Designing a minibinder against the C2 domain of mouse extended synaptotagmin-2

Target, the extended synaptotagmin-2 C2 domain: VLADIRADKDQASDGLSSALLILYLDSARNLPSGKKINSNPNPLVQMSVGHKAQESKIRYKTSEPVWEENFTFFIHNPRRQDLEVEVKDEQHQCSLGSLRIPLSQLLTSDNMTINQRFQLSN

Starting binder: MSREEFLRELRRRLEEAYREGVEEYGKGPDLEGADYIGFRAHFVPEGEFEELKEEIERIVEEVTRELKEPFRRARQ

Structure prediction before any mutation:
């Protein structure tokens, strides 16, 4: 039903003009040590869509953080925007990895939902 | 669709997606040395979201709270 309401048969603007993105950030594993050997990071995650960004809480001294946090974004042009996710190390002030997911990929996914672990890129 | 029906259907779909996510999350890749982040995303088409924002956020919190323990077991 949610997927069907505005999906589309559209005759004016093509497809969704705005939408709600609901994220659940669970955890990460095997994060690198940042810049120093044997120094576990203090990871946090920055998630952004367009001009809006939100950050998770910081976890401390762990390469396997668990956040279990929800985030919502109101999206104005889902067909042309990306979800950008960056795991940062607050202790060493560096990136621990990132990923980017085109929101168009979510729109075409089954039930407009993606449930999975993602491998980070450096 | 009424506001109540929308919220009820939202809850149903979130519960379904989260249970499916627990199952899929447990099958995660067994990659040595890889960096991971586990998250789940839902995409809900536009509707009367702004008038329902607080109710939507409450539903999201309730559903995820009820499913935290299964998710934690799948993480292992």
């Amino acid at each position: 039903v949610l997927a069907d309401i505005r999906a589309d048969k559209d005759q004016a603007s093509d497809g969704l003009s705005s939408a709600l993105l609901i994220l659940y950030l669970d955890s990460a594993r095997n994060l690198p040590s940042g810049k120093k050997i044997n120094s576990n990071p203090n990871p946090l995650v920055q998630m952004s869509v367009g001009h809006k960004a939100q950050e998770s809480k910081i976890r401390y001294k762990t390469s396997e953080p668990v956040w279990e946090e929800n985030f919502t974004f109101f999206i104005h042009n889902p067909r042309r925007q990306d979800l950008e996710v960056e795991v940062k190390d607050e202790q060493h002030q560096c990136s621990l990895g990132s990923l980017r997911i085109p929101l168009s990929q979510l729109l075409t996914s089954d039930n407009m939902t993606i449930n999975q672990r993602f491998q980070l890129s450096n | 669709m009424s506001r109540e029906e929308f919220l009820r259907e939202l809850r149903r779909r979130l519960e379904e997606a989260y249970r499916e996510g627990v199952e899929e999350y447990g099958k995660g890749p067994d990659l040595e040395g890889a960096d991971y982040i586990g998250f789940r995303a839902h995409f809900v088409p536009e509707g009367e979201f702004e008038e329902l924002k607080e109710e939507i956020e409450r539903i999201v919190e309730e559903v995820t709270r009820e499913l935290k323990e299964p998710f934690r077991r799948a993480r292992q």

All structures and binding outcomes here are computational predictions, and none has been measured.

1. What happens when the starting binder takes R13W, P45Y and R75Y together? In helix 1, R13 hydrogen-bonds to the backbone of target N111, and loop residue P45 rests on target M112. In helix 2, R75 forms salt bridges with target D26 and E68.

Result: The design underperforms in silico, and the starting binder remains the current lead. No reliable pose emerges, so contacts cannot show which replacement is responsible.

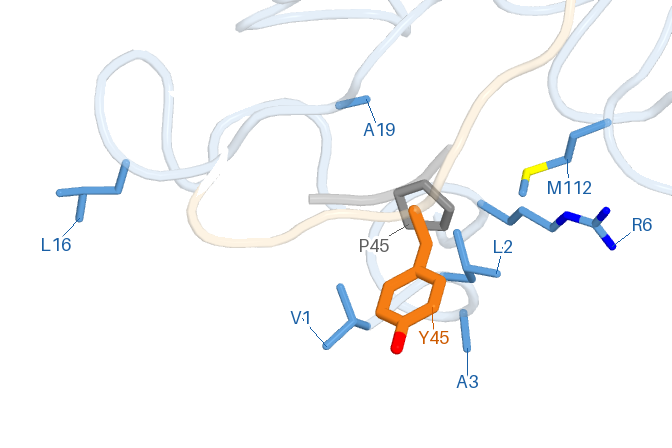
Binder P45Y near target L16, A19 and M112, with the old side chain gray, the new one orange and target residues blue. These views use one predicted model apiece and draw its polar contacts as dashes; the text counts only contacts that most of the models share.

2. How does H42S, in the binder's strand, fare? The histidine pairs its backbone with target I22 and hydrogen-bonds to target T113.

Result: Predicted affinity is about the same, and the replacement is not kept. Serine makes both bonds, suggesting that the histidine ring is dispensable in this pose.

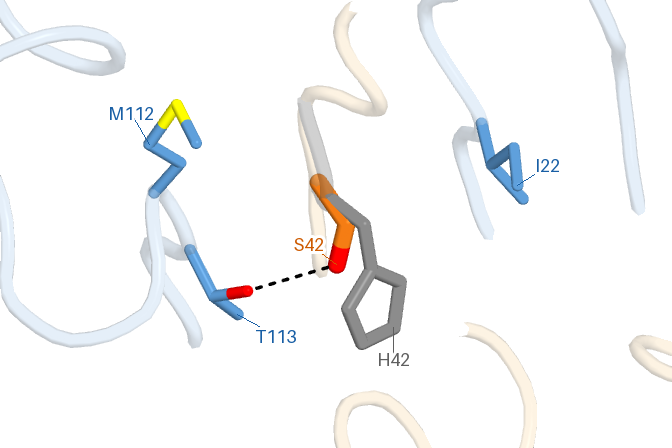
Binder H42S beside target I22, M112 and T113.

3. What do the strand replacements F39L, R40M and F43L do? Binder F39 sits among hydrophobic target residues including L23, V85 and F118. Binder R40 lies against target N115, and F43 against a target patch including L21, L106 and M112.

Result: Predicted affinity rises sharply, and this design becomes the current lead. Backbone pairing holds at all three positions. L39 touches target L25 and F118, M40 adds target T113, and L43 retains target L21, P78, L106 and L107. Smaller hydrophobic side chains may let the strand settle more easily, but no single replacement can be credited.

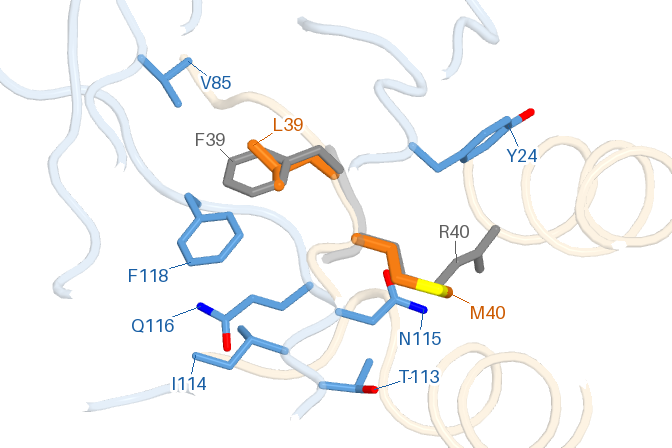
Binder F39L and R40M among target Y24, V85, T113, N115 and F118.

4. What follows from D35I, Y36I and L43M? Binder loop residue D35 touches target N30 and L120. In the strand, Y36 lies against target R29 and R117, and L43 against target L21, P78, L106 and L107.

Result: The prediction is essentially level, so the current lead stays. The pose shifts: I35 reaches target L25, V45 and L120 and pairs with target F118, I36 pairs with target D26 and S27, and M43 touches only target M112. Gains and losses may cancel.

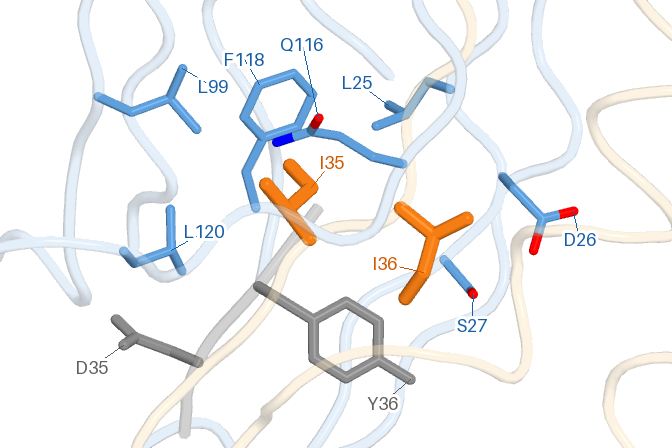
Binder D35I and Y36I near target L25, D26, F118 and L120, with the old binder laid onto the new pose.

5. What is the effect of Y25L in the binder's first helix? The tyrosine hydrogen-bonds to target D26 and lies along target N115, Q116 and R117.

Result: The predicted effect is strongly negative, and tyrosine stays. Leucine still reaches target Q116 and R117 but loses D26 and N115. This polar surface probably favors a ring with a hydrogen-bonding tip.

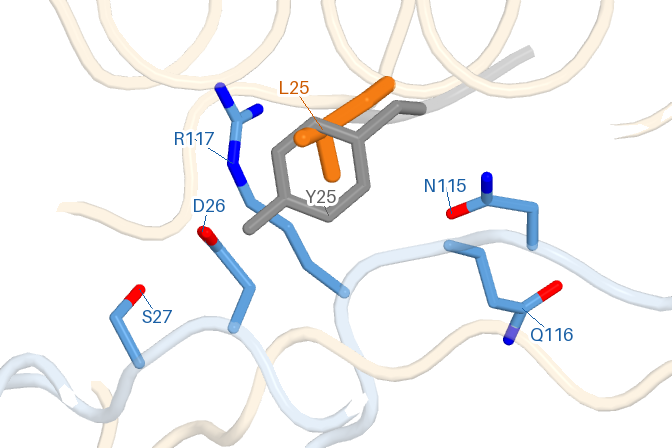
Binder Y25L beside target D26, N115, Q116 and R117.

6. How does the binder respond to R75V in helix 2? The arginine forms salt bridges with target D26 and E68 and also contacts target R29 and V66.

Result: Predicted affinity falls steeply, and arginine is retained. Valine only grazes target D26. Short and uncharged, it cannot bridge the acidic pair, which likely explains the drop.

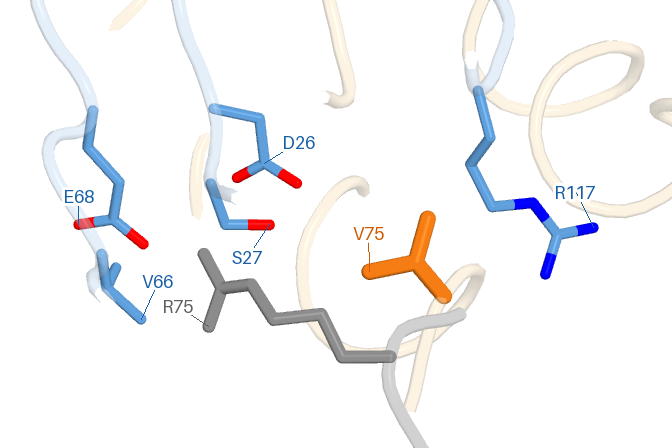
Binder R75V near target D26, V66 and E68.

7. What comes of combining G21Q, E50D and F71N? The backbone of binder G21, in helix 1, bonds to target N115. Loop residue E50 touches target S17 and F74, and F71 in helix 2 covers target Y24, D26 and N115.

Result: This design comes out far behind in the prediction and is dropped. Its placement is uncertain. Crowding at position 21 or loss of the ring at 71 could contribute, but neither is isolated.

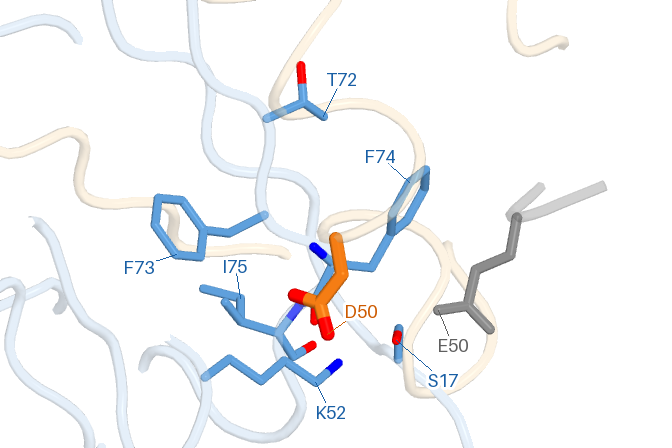
Binder E50D near target S17, T72 and F74, overlaid on the earlier pose.

8. How do L39I, H42Q and V44L affect the binder's strand? All three positions pair with the target's backbone. L39 also touches target L25 and F118, H42 bonds to target N111, M112 and T113, and V44 rests on target L20.

Result: Predicted affinity is much lower, and the current lead stands. There is no dependable pose to explain why. Even conservative replacements may, in combination, disturb a closely fitted strand.

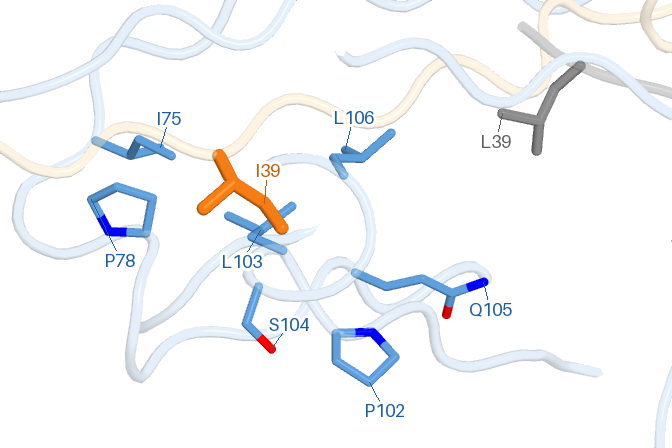
Binder L39I near target P78, L103 and L106, overlaid on the earlier pose.

9. What does L14F do on its own? In the binder's first helix, L14 sits against target I22.

Result: The design underperforms heavily in silico, so leucine stays. The binder cannot be placed with confidence. The larger, rigid ring may not fit between the helix and the target, though no contacts confirm this.

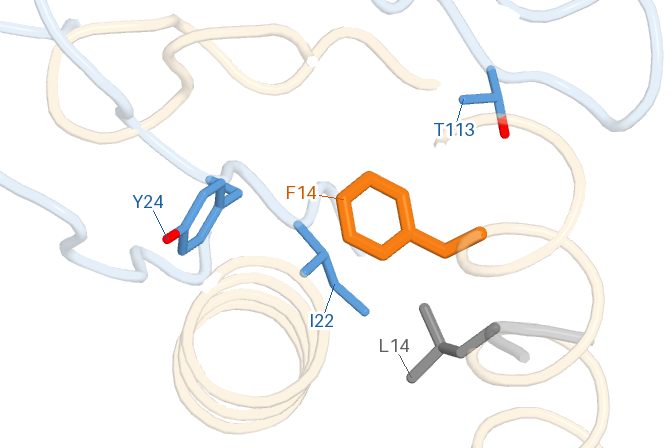
Binder L14F near target I22, Y24 and T113, overlaid on the earlier pose.

10. What happens with D35P, in the loop just before the binder's strand? The aspartate touches target N30 and L120 and pairs with the backbone of the latter.

Result: Predicted affinity is much higher, making this the current lead. P35 rests on target L120 and pairs with target F118. The strand's pairing slides by two residues, so binder L39 now bonds to target I114 instead of Q116, and binder Y18 gains a hydrogen bond to target N70. Isoleucine made the same F118 bond in design 4, alongside other replacements, with no net gain, so proline's rigidity may be what helps.

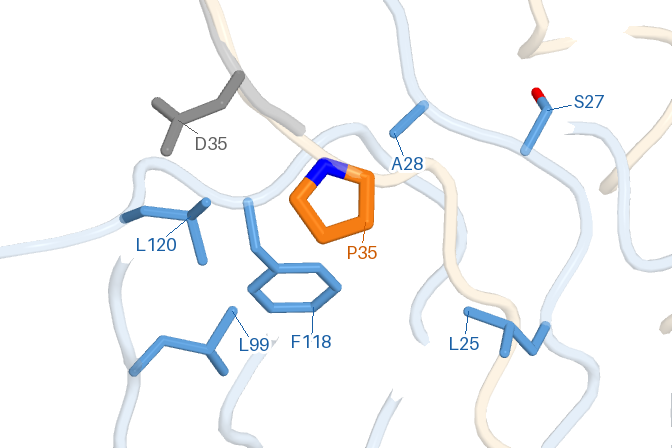
Binder D35P near target L25, F118 and L120, with the old binder laid onto the new pose.

11. How does A41D fare in the strand? Binder A41 touches target L106 and pairs with the backbone of target M112.

Result: Predicted affinity falls a long way, and alanine is kept. Aspartate touches target M112 but loses both the backbone bond and the L106 contact. A charge is probably costly beside this hydrophobic patch.

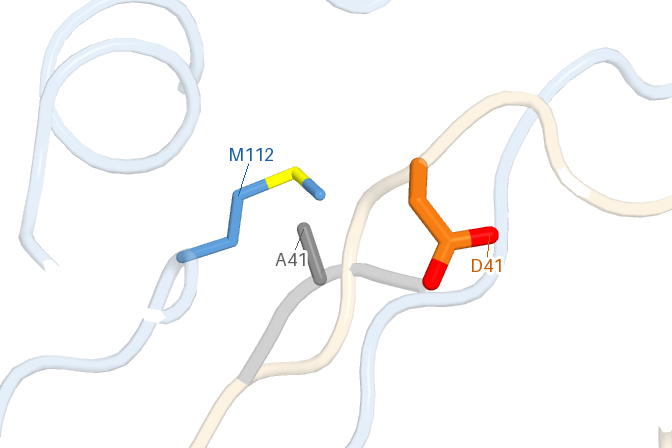
Binder A41D beside target M112, with the old binder laid onto the new pose.

12. What does the charge reversal K53E do in helix 2? Binder K53 leans on target F74.

Result: The predicted effect is neutral, and the current lead is unchanged. Glutamate makes no lasting contact with the target, suggesting that the lysine's contact contributes little.

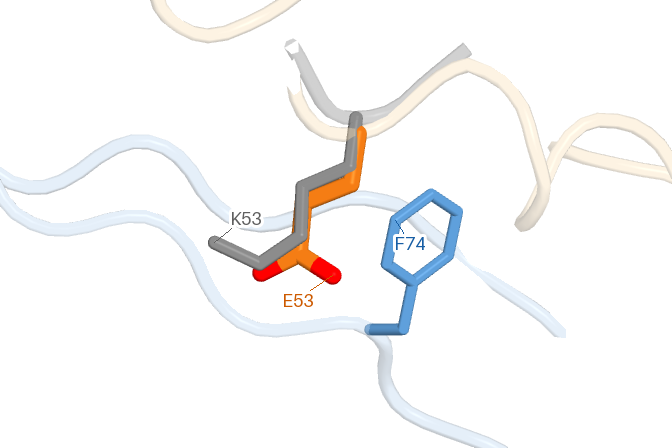
Binder K53E with target F74.

13. What follows from P35I, A41L and F49D? In the binder's loops, P35 rests on target L120 and F49 just brushes target F74. In the strand, A41 touches target L106.

Result: The design comes out behind in the prediction and is set aside. I35 adds target L25, A28 and V45, L41 adds target A19, L21 and L107, and D49 has no stable partner. These extra hydrophobic contacts do not explain the outcome. Losing proline's constraint may matter, but the replacements cannot be separated.

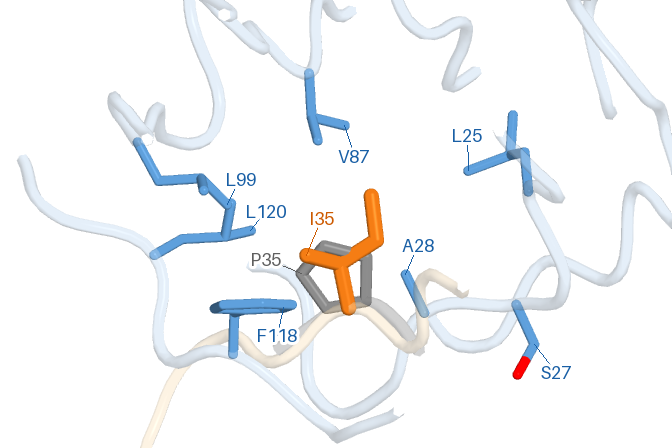
Binder P35I among target L25, A28, F118 and L120.

14. What is the effect of M40P in the middle of the strand? Binder M40 pairs its backbone with target I22.

Result: Predicted affinity is far lower, so methionine stays. The pose shifts and P40 holds no steady contact. Proline lacks a backbone amide hydrogen and fits poorly within a sheet, so it probably interrupts the pairing.

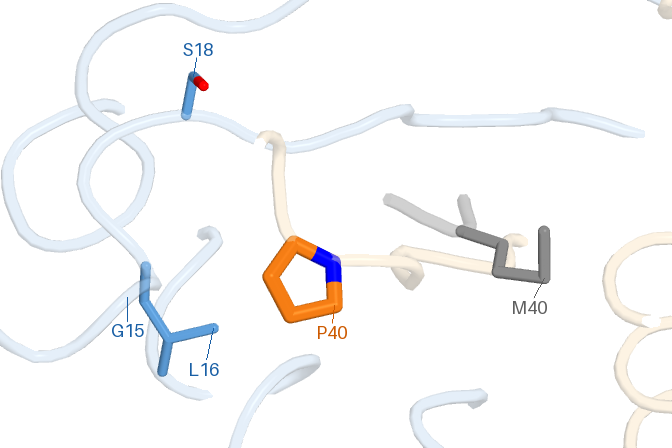
Binder M40P near target G15, L16 and S18, with the old binder laid onto the new pose.

15. How does P35R fare in the binder's loop? The proline pairs with target F118 and lies against target L120.

Result: This design underperforms by a wide margin in silico, and proline remains. Arginine still touches target L120, but the F118 bond disappears, as does the bond from binder G33 to target N30. A flexible, charged residue seems less able to hold this loop in place.

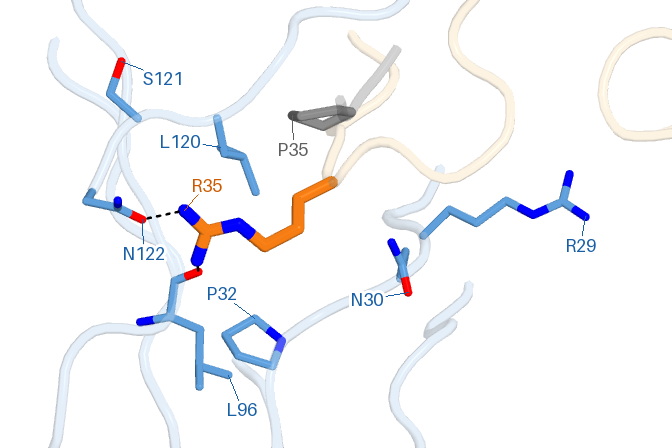
Binder P35R near target R29, N30 and L120, with the old binder laid onto the new pose.

16. What do A34P, L39F and F49I do together? Binder loop residues A34 and F49 respectively bond to target R117 and graze target F74. Strand residue L39 nestles among target L21, L23, L83 and L106.

Result: The predicted effect is strongly negative, and none is kept. In a shifted pose, P34 touches target Q119 and I49 touches target A19, L20 and F74. F39 pairs with target Q116 again, near target V85 and F118. The ring may favor the earlier strand alignment, although the other replacements could also be responsible.

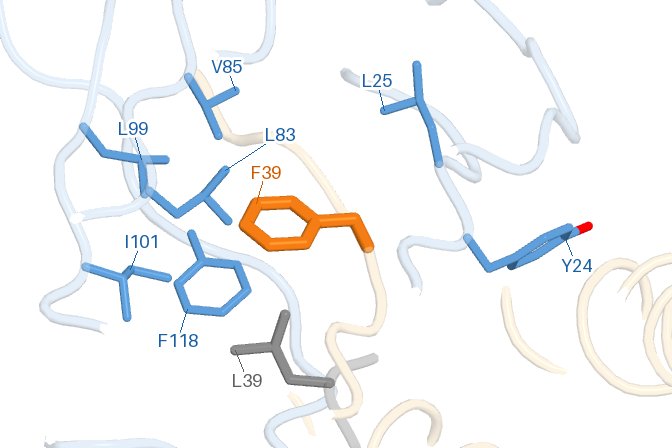
Binder L39F among target L25, L83, V85 and F118, with the old binder laid onto the new pose.

17. What does R75V do now that the current lead carries P35? From helix 2, binder R75 still forms salt bridges with target D26 and E68.

Result: Predicted affinity falls, though less steeply than in design 6, and arginine stays. Valine has no persistent target contact, again suggesting that the salt bridges matter.

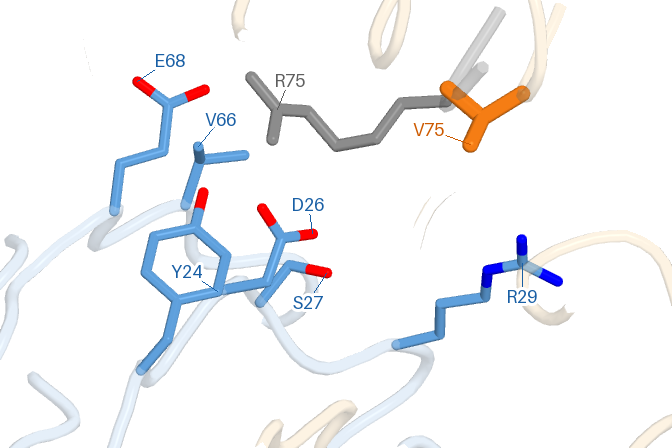
Binder R75V near target D26, R29, V66 and E68.

The best overall is design 10, which carries D35P, F39L, R40M and F43L and far outperforms the starting binder in silico: MSREEFLRELRRRLEEAYREGVEEYGKGPDLEGAPYIGLMAHLVPEGEFEELKEEIERIVEEVTRELKEPFRRARQ

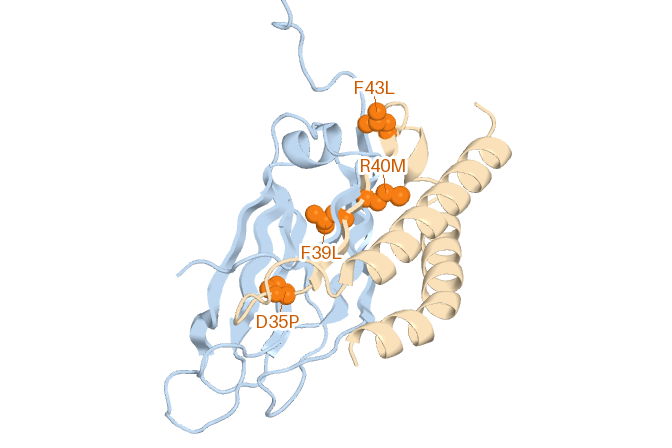
The final complex, with the target pale blue, the binder pale orange and side chains that differ from the start as orange spheres.

The predictions favor a binder whose residues 35 to 44 pair with target backbone on both sides, along S18 to S27 and M112 to F118. Proline suits the strand's entrance at 35. Leucine at 39 and 43 with methionine at 40 is favored as a set, and alanine suits 41, beside target L106. In the binder's helices, the predictions favor leucine at 14 against target I22, tyrosine at 25 for hydrogen bonds to target S27 and R117, and arginine at 75 for target D26 and E68. Binder position 53 appears tolerant, as does 42 in the starting pose.

The predictions disfavor proline within the strand at 40, aspartate at 41, arginine at 35, a bulky ring at 14, and aliphatic replacements that remove the polar groups at 25 or 75. Preserving backbone pairing appears to count for more than adding hydrophobic contacts.